# An antibody Fv against thiamine-monophosphate kinase

## The starting interface

The starting design is an antibody Fv modelled against thiamine-monophosphate kinase from Acetobacteraceae. Every structure and outcome here comes from computation, not from an assay.

Target sequence: MGSVSPGQAIRRTGASAGDGLWVSGTIGDGALGLRVLQGKLTDPTGHLAQRYRLPQPRVGLPLYGLASAALDVSDGLVQDAGHLARGSGLHVRLEADLVPLSDAARAQGRGWLETCLTGGDDYEILLAVPPEHEQKLMTRPLLETPYGDVPVTRIGRFEAGPVGVSVVDRNGASLNFKANGWSHL

Starting design: VH: EVQLVESGGGLVKPGGSLRLSCAASGFTFSDYRMHWVRQAPGKGLEWVSSIYPDGDYIYYADSVKGRFTISRDNSGNSLFLQMNSLRVEDTAVYYCARGGRLSPGLISLFGMSNWGQGTLVTVSS VL: QSVLTQTPSASGTPGQRVTISCSGSRSIIAFLKIYWFQQFPGAAPQLLIYRNINRHSGVPARFSGSKSDTSASLAISGLRSEDEAHYYCAARDSDTKTWVFGGGTKVTVL

Antibody residues carry the prefix H: (heavy) or L: (light), and unprefixed residues belong to the target. Numbering is sequential along each chain, with no antibody scheme applied.

CDR-H1 and CDR-H2 present carboxylates to Arg11, Arg12 and Arg86, while CDR-H2 tyrosines lie against His83. CDR-H3 runs along the strand holding Ala70, Leu71 and Asp72. Both chains reach Asp75, and CDR-L1 rests against the helical residues Leu34, Leu37, Gln38 and Tyr52.

Each candidate is made from, and compared with, the parent sequence, meaning the best design so far.

## Around Asp75 and Gln79

With H:p.Arg33His in CDR-H1, predicted binding is much weaker. H:Arg33 forms a salt bridge with Asp75, and the mutant cannot be placed reliably on the target. Histidine is shorter and mostly neutral, so it probably cannot replace that ion pair.

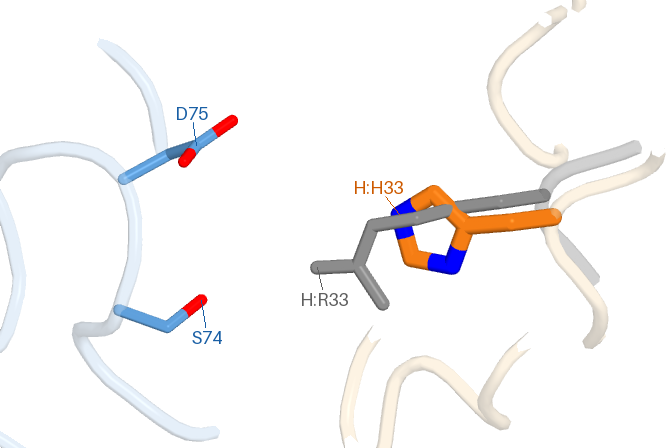
H:p.Arg33His near Ser74 and Asp75, with the old side chain in gray, the new one in orange and target residues in blue. The close-ups each come from a single predicted structure, whose polar contacts are dashed; the text counts only contacts that most of the models share.

H:p.Tyr59His, in CDR-H2, makes predicted binding far weaker. The tyrosine only grazes Gln79, yet the position of the Fv becomes uncertain without it. So light a contact does not explain the loss.

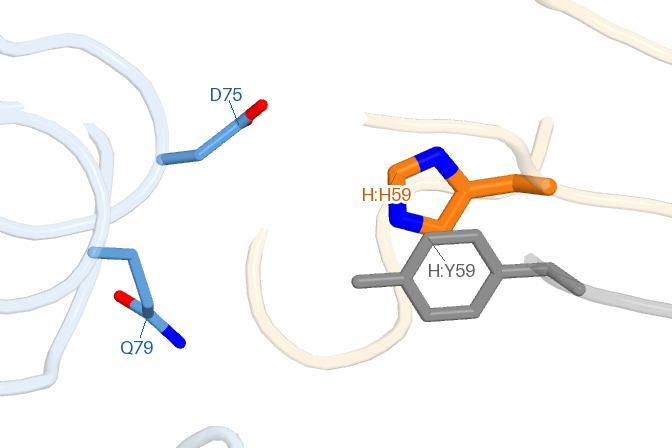
H:p.Tyr59His beside Asp75 and Gln79.

For H:p.Tyr52Ile/H:p.Gly105Asn, predicted binding is much weaker. H:Tyr52 hydrogen-bonds to Asp75 and lies against it and His83, while the H:Gly105 backbone bonds to Asp72. The candidate has no dependable binding geometry. Isoleucine lacks both ring and hydroxyl, and asparagine may strain CDR-H3, but the two effects cannot be separated.

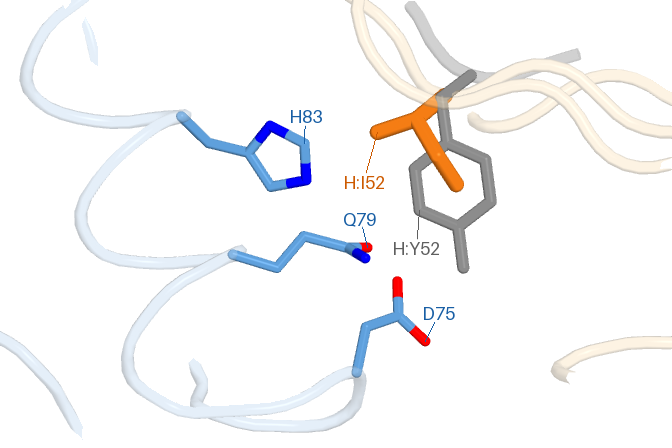
H:p.Tyr52Ile with Asp75, Gln79 and His83.

The pair H:p.Tyr57Val/L:p.Phe31Leu leaves predicted binding far weaker. H:Tyr57 covers Gln79, His83 and Trp182, and L:Phe31 covers Leu34, Leu37 and Gln38. With smaller aliphatic groups replacing both rings, the arrangement of the complex is unresolved. Either loss of surface could be responsible.

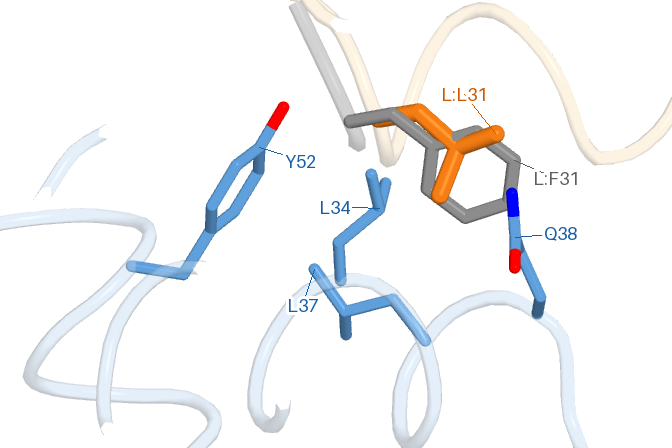
L:p.Phe31Leu among Leu34, Leu37, Gln38 and Tyr52.

After L:p.Arg92Gln in CDR-L3, predicted binding is much weaker. L:Arg92 supplies the light chain's salt bridge to Asp75, and no reliable complex emerges with neutral glutamine. Together with the H:Arg33 result, this suggests that Asp75 favors positive charge from both chains.

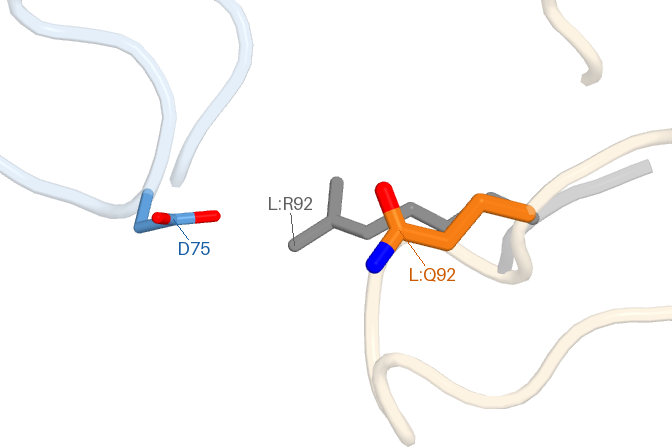
L:p.Arg92Gln next to Asp75.

## CDR-L1 and the helical patch

L:p.Leu32Gly gives far weaker predicted binding. The leucine only brushes Tyr52, which hardly accounts for the mutant's uncertain placement. One possibility is that it supports the shape of CDR-L1, which glycine would loosen.

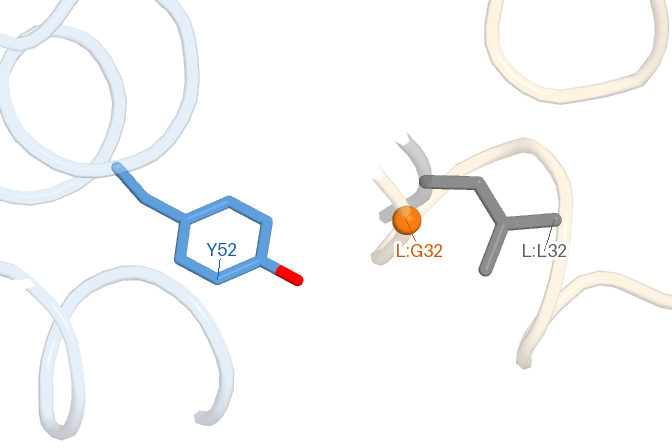
L:p.Leu32Gly near Tyr52.

With L:p.Phe31Trp, predicted binding is stronger. Tryptophan keeps the contacts with Leu34, Leu37 and Gln38 and the backbone hydrogen bond to Tyr52. It also settles against Tyr52, as does nearby L:Lys33. The broader ring plausibly covers this largely nonpolar patch more fully. This candidate becomes the parent sequence.

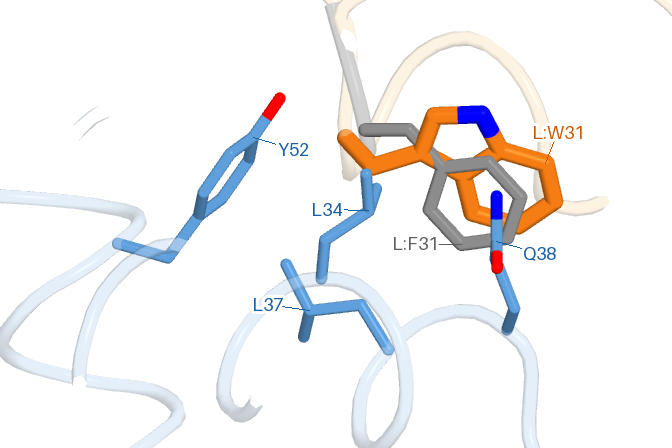
L:p.Phe31Trp with Leu34, Leu37, Gln38 and Tyr52.

## Facing His83, Arg11 and Arg12

H:p.Tyr57Gln makes predicted binding much weaker. In the current parent, this CDR-H2 tyrosine lies across Gln79, His83 and Gly181, whereas the glutamine version has no well-defined position on the target. Valine, tried earlier in a pair, also lacks a ring, so a flat aromatic face seems to suit this site.

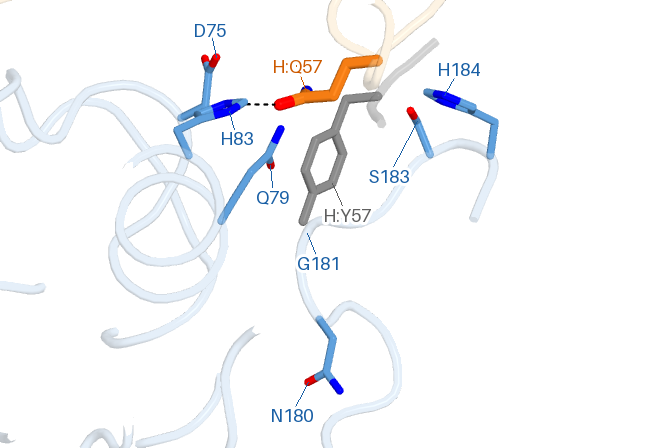
H:p.Tyr57Gln with Gln79, His83, Gly181 and neighboring target residues.

For H:p.Asp54Asn/H:p.Leu106Ile, predicted binding is far weaker. H:Asp54 pairs with Arg12, while H:Leu106 makes only glancing contact with Val59. The mutant complex is too uncertain to interpret. Lost charge is a plausible cause, but a branched isoleucine could also disturb CDR-H3, and neither mutation is tested alone.

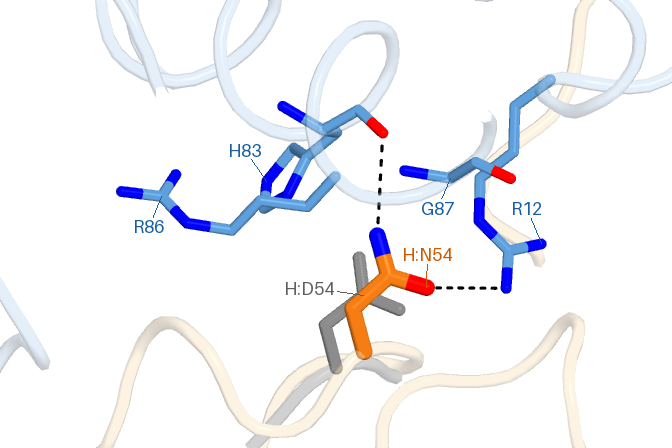
H:p.Asp54Asn near Arg12, His83, Arg86 and Gly87.

Under H:p.Asp31Leu in CDR-H1, predicted binding becomes much weaker. The aspartate forms salt bridges with Arg11 and Arg12, and the leucine variant finds no trustworthy fit. A nonpolar side chain presumably leaves these arginines short of a countercharge.

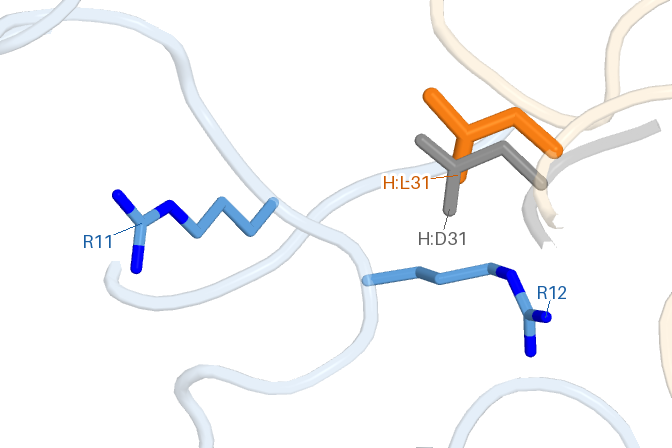
H:p.Asp31Leu facing Arg11 and Arg12.

## CDR-H3 and the surrounding loops

H:p.Ser103Gly yields stronger predicted binding. Serine lightly touches Ile10, Leu71 and Asp72, and glycine is similarly marginal against Ala70, Leu71 and Asp72. These contacts say little about the gain, though dropping the side chain may help CDR-H3 fit along the strand. The glycine is carried forward.

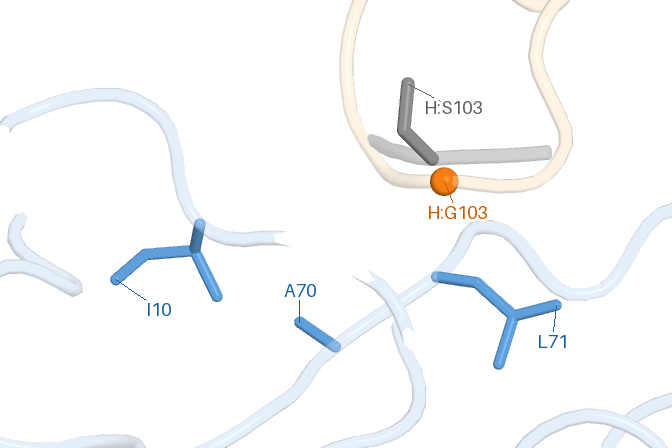
H:p.Ser103Gly beside Ile10, Ala70 and Leu71.

With L:p.Ala30Arg/L:p.Arg51Lys, predicted binding is stronger. In CDR-L1, L:Arg30 makes fuller contact with Leu37 than alanine does, although it brings positive charge close to Arg53. In CDR-L2, L:Lys51 keeps the hydrogen bond to Tyr123 but loses arginine's close packing there. Elsewhere, H:Pro104 gains contact with Arg11, and H:Leu109 loses contact with Tyr123. Neither mutation can be credited individually, and both enter the parent sequence.

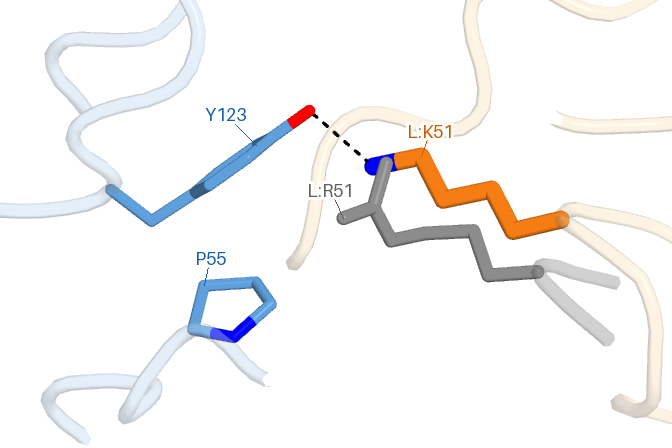
L:p.Arg51Lys near Pro55 and Tyr123.

The combination H:p.Pro104Phe/L:p.Trp31Phe leaves predicted binding much weaker. H:Pro104 nestles among Ile10, Arg11, Ala70 and Leu71. Phenylalanine keeps only Ala70 from that group and reaches Leu63 and Ile125 instead. L:Phe31 retains the tryptophan's contacts but undoes an earlier gain. Replacing the compact, rigid proline may reshape CDR-H3, though the loss cannot be assigned to it alone.

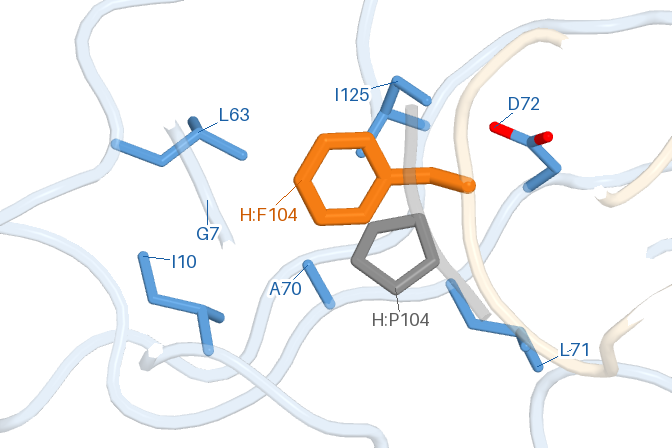
H:p.Pro104Phe among Ile10, Leu63, Ala70, Leu71 and Ile125.

For H:p.Gly103Arg, predicted binding is far weaker. In the current parent, the glycine forms a backbone-to-backbone hydrogen bond with Asp72. Arginine loses this and presses against the like-charged Arg11. H:Pro104 also loses its Arg11 contact, while H:Arg33 gains a hydrogen bond to Ser74. With glycine ahead of both serine and arginine, space here appears tight, and charge repulsion probably adds to the cost.

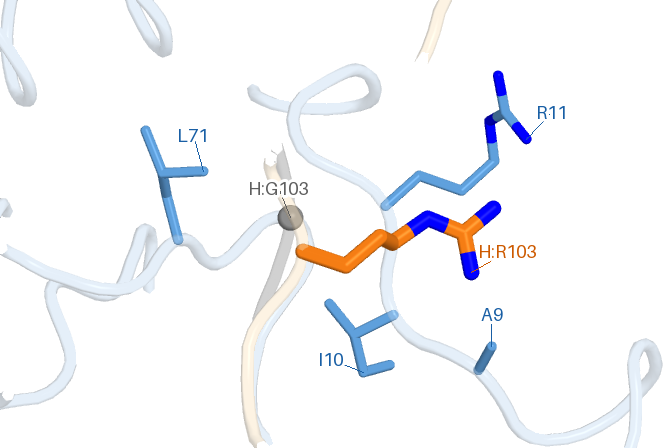
H:p.Gly103Arg beside Ile10, Arg11 and Leu71.

H:p.Asp31Tyr produces much weaker predicted binding. Tyrosine leans on Arg11 and hydrogen-bonds to it, but the salt bridges to Arg11 and Arg12 are gone, as is the backbone bond from H:Gly105 to Asp72. Since leucine also fares poorly here, negative charge is probably what matters.

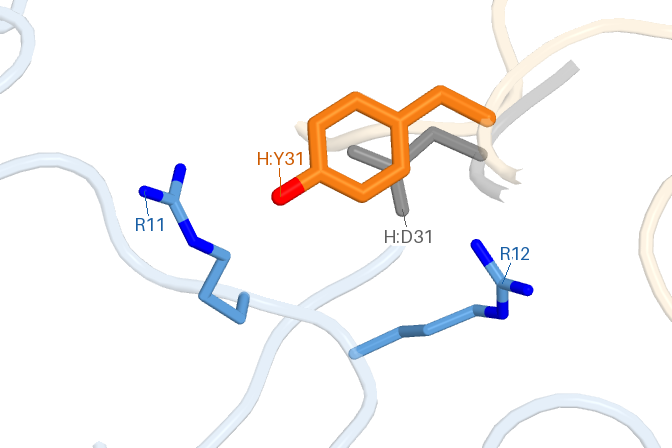
H:p.Asp31Tyr facing Arg11 and Arg12.

With H:p.Leu102Asp, predicted binding is far weaker. Leucine sits among Arg12, Leu71 and His83, and its backbone hydrogen-bonds to Arg12. Aspartate keeps only the Leu71 contact and forms no salt bridge with Arg12. H:Pro104 again loses Arg11, and H:Arg33 gains a bond to Ser74. Despite the nearby arginine, this site seems to need nonpolar bulk.

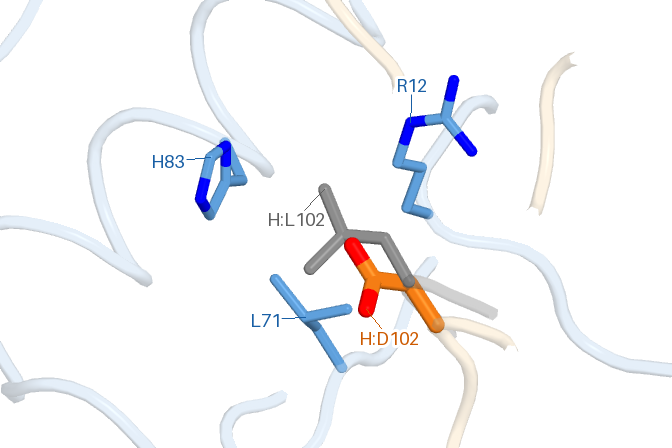
H:p.Leu102Asp among Arg12, Leu71 and His83.

## The resulting complex

The best design carries H:p.Ser103Gly/L:p.Ala30Arg/L:p.Phe31Trp/L:p.Arg51Lys. Its predicted binding is much stronger than that of the starting design, and its interface is modelled with confidence.

Final design: VH: EVQLVESGGGLVKPGGSLRLSCAASGFTFSDYRMHWVRQAPGKGLEWVSSIYPDGDYIYYADSVKGRFTISRDNSGNSLFLQMNSLRVEDTAVYYCARGGRLGPGLISLFGMSNWGQGTLVTVSS VL: QSVLTQTPSASGTPGQRVTISCSGSRSIIRWLKIYWFQQFPGAAPQLLIYKNINRHSGVPARFSGSKSDTSASLAISGLRSEDEAHYYCAARDSDTKTWVFGGGTKVTVL

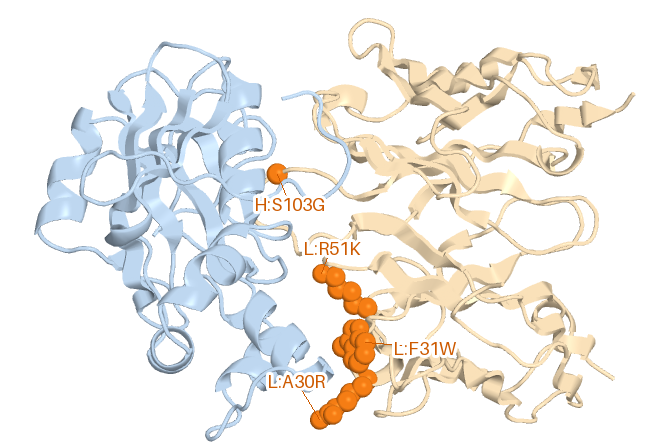
The whole final complex, with the target in pale blue, the Fv in pale orange and side chains that differ from the start as orange spheres.

## What the target asks of a binder

The predictions favor matched charges: arginines at H:33 and L:92 for Asp75, and aspartate at H:31 for Arg11 and Arg12. H:Asp54 also pairs with Arg12, though it is tested only alongside another mutation. The salt bridges from H:Asp56 to Arg86, L:Asp69 to Arg53 and L:Asp95 to Arg35 persist but are untested.

They also favor broad rings, with tryptophan at L:31 over the helical patch and tyrosine at H:57 against Gln79 and His83. Evidence for H:Tyr52, and for L:Arg30 with L:Lys51, comes only from paired mutations.

In CDR-H3, the favored pattern is nonpolar leucine at H:102 and glycine at H:103, whose backbone bonds to Asp72. H:Pro104 and H:Gly105 complete that fit, although neither is tested alone.

The predictions argue against neutralizing the tested salt bridges, trading the interface rings for smaller groups, putting a carboxylate at H:102 or placing a bulky positive residue at H:103. They also favor keeping H:Tyr59 and L:Leu32, which shows that a residue with little direct contact is not necessarily free to change.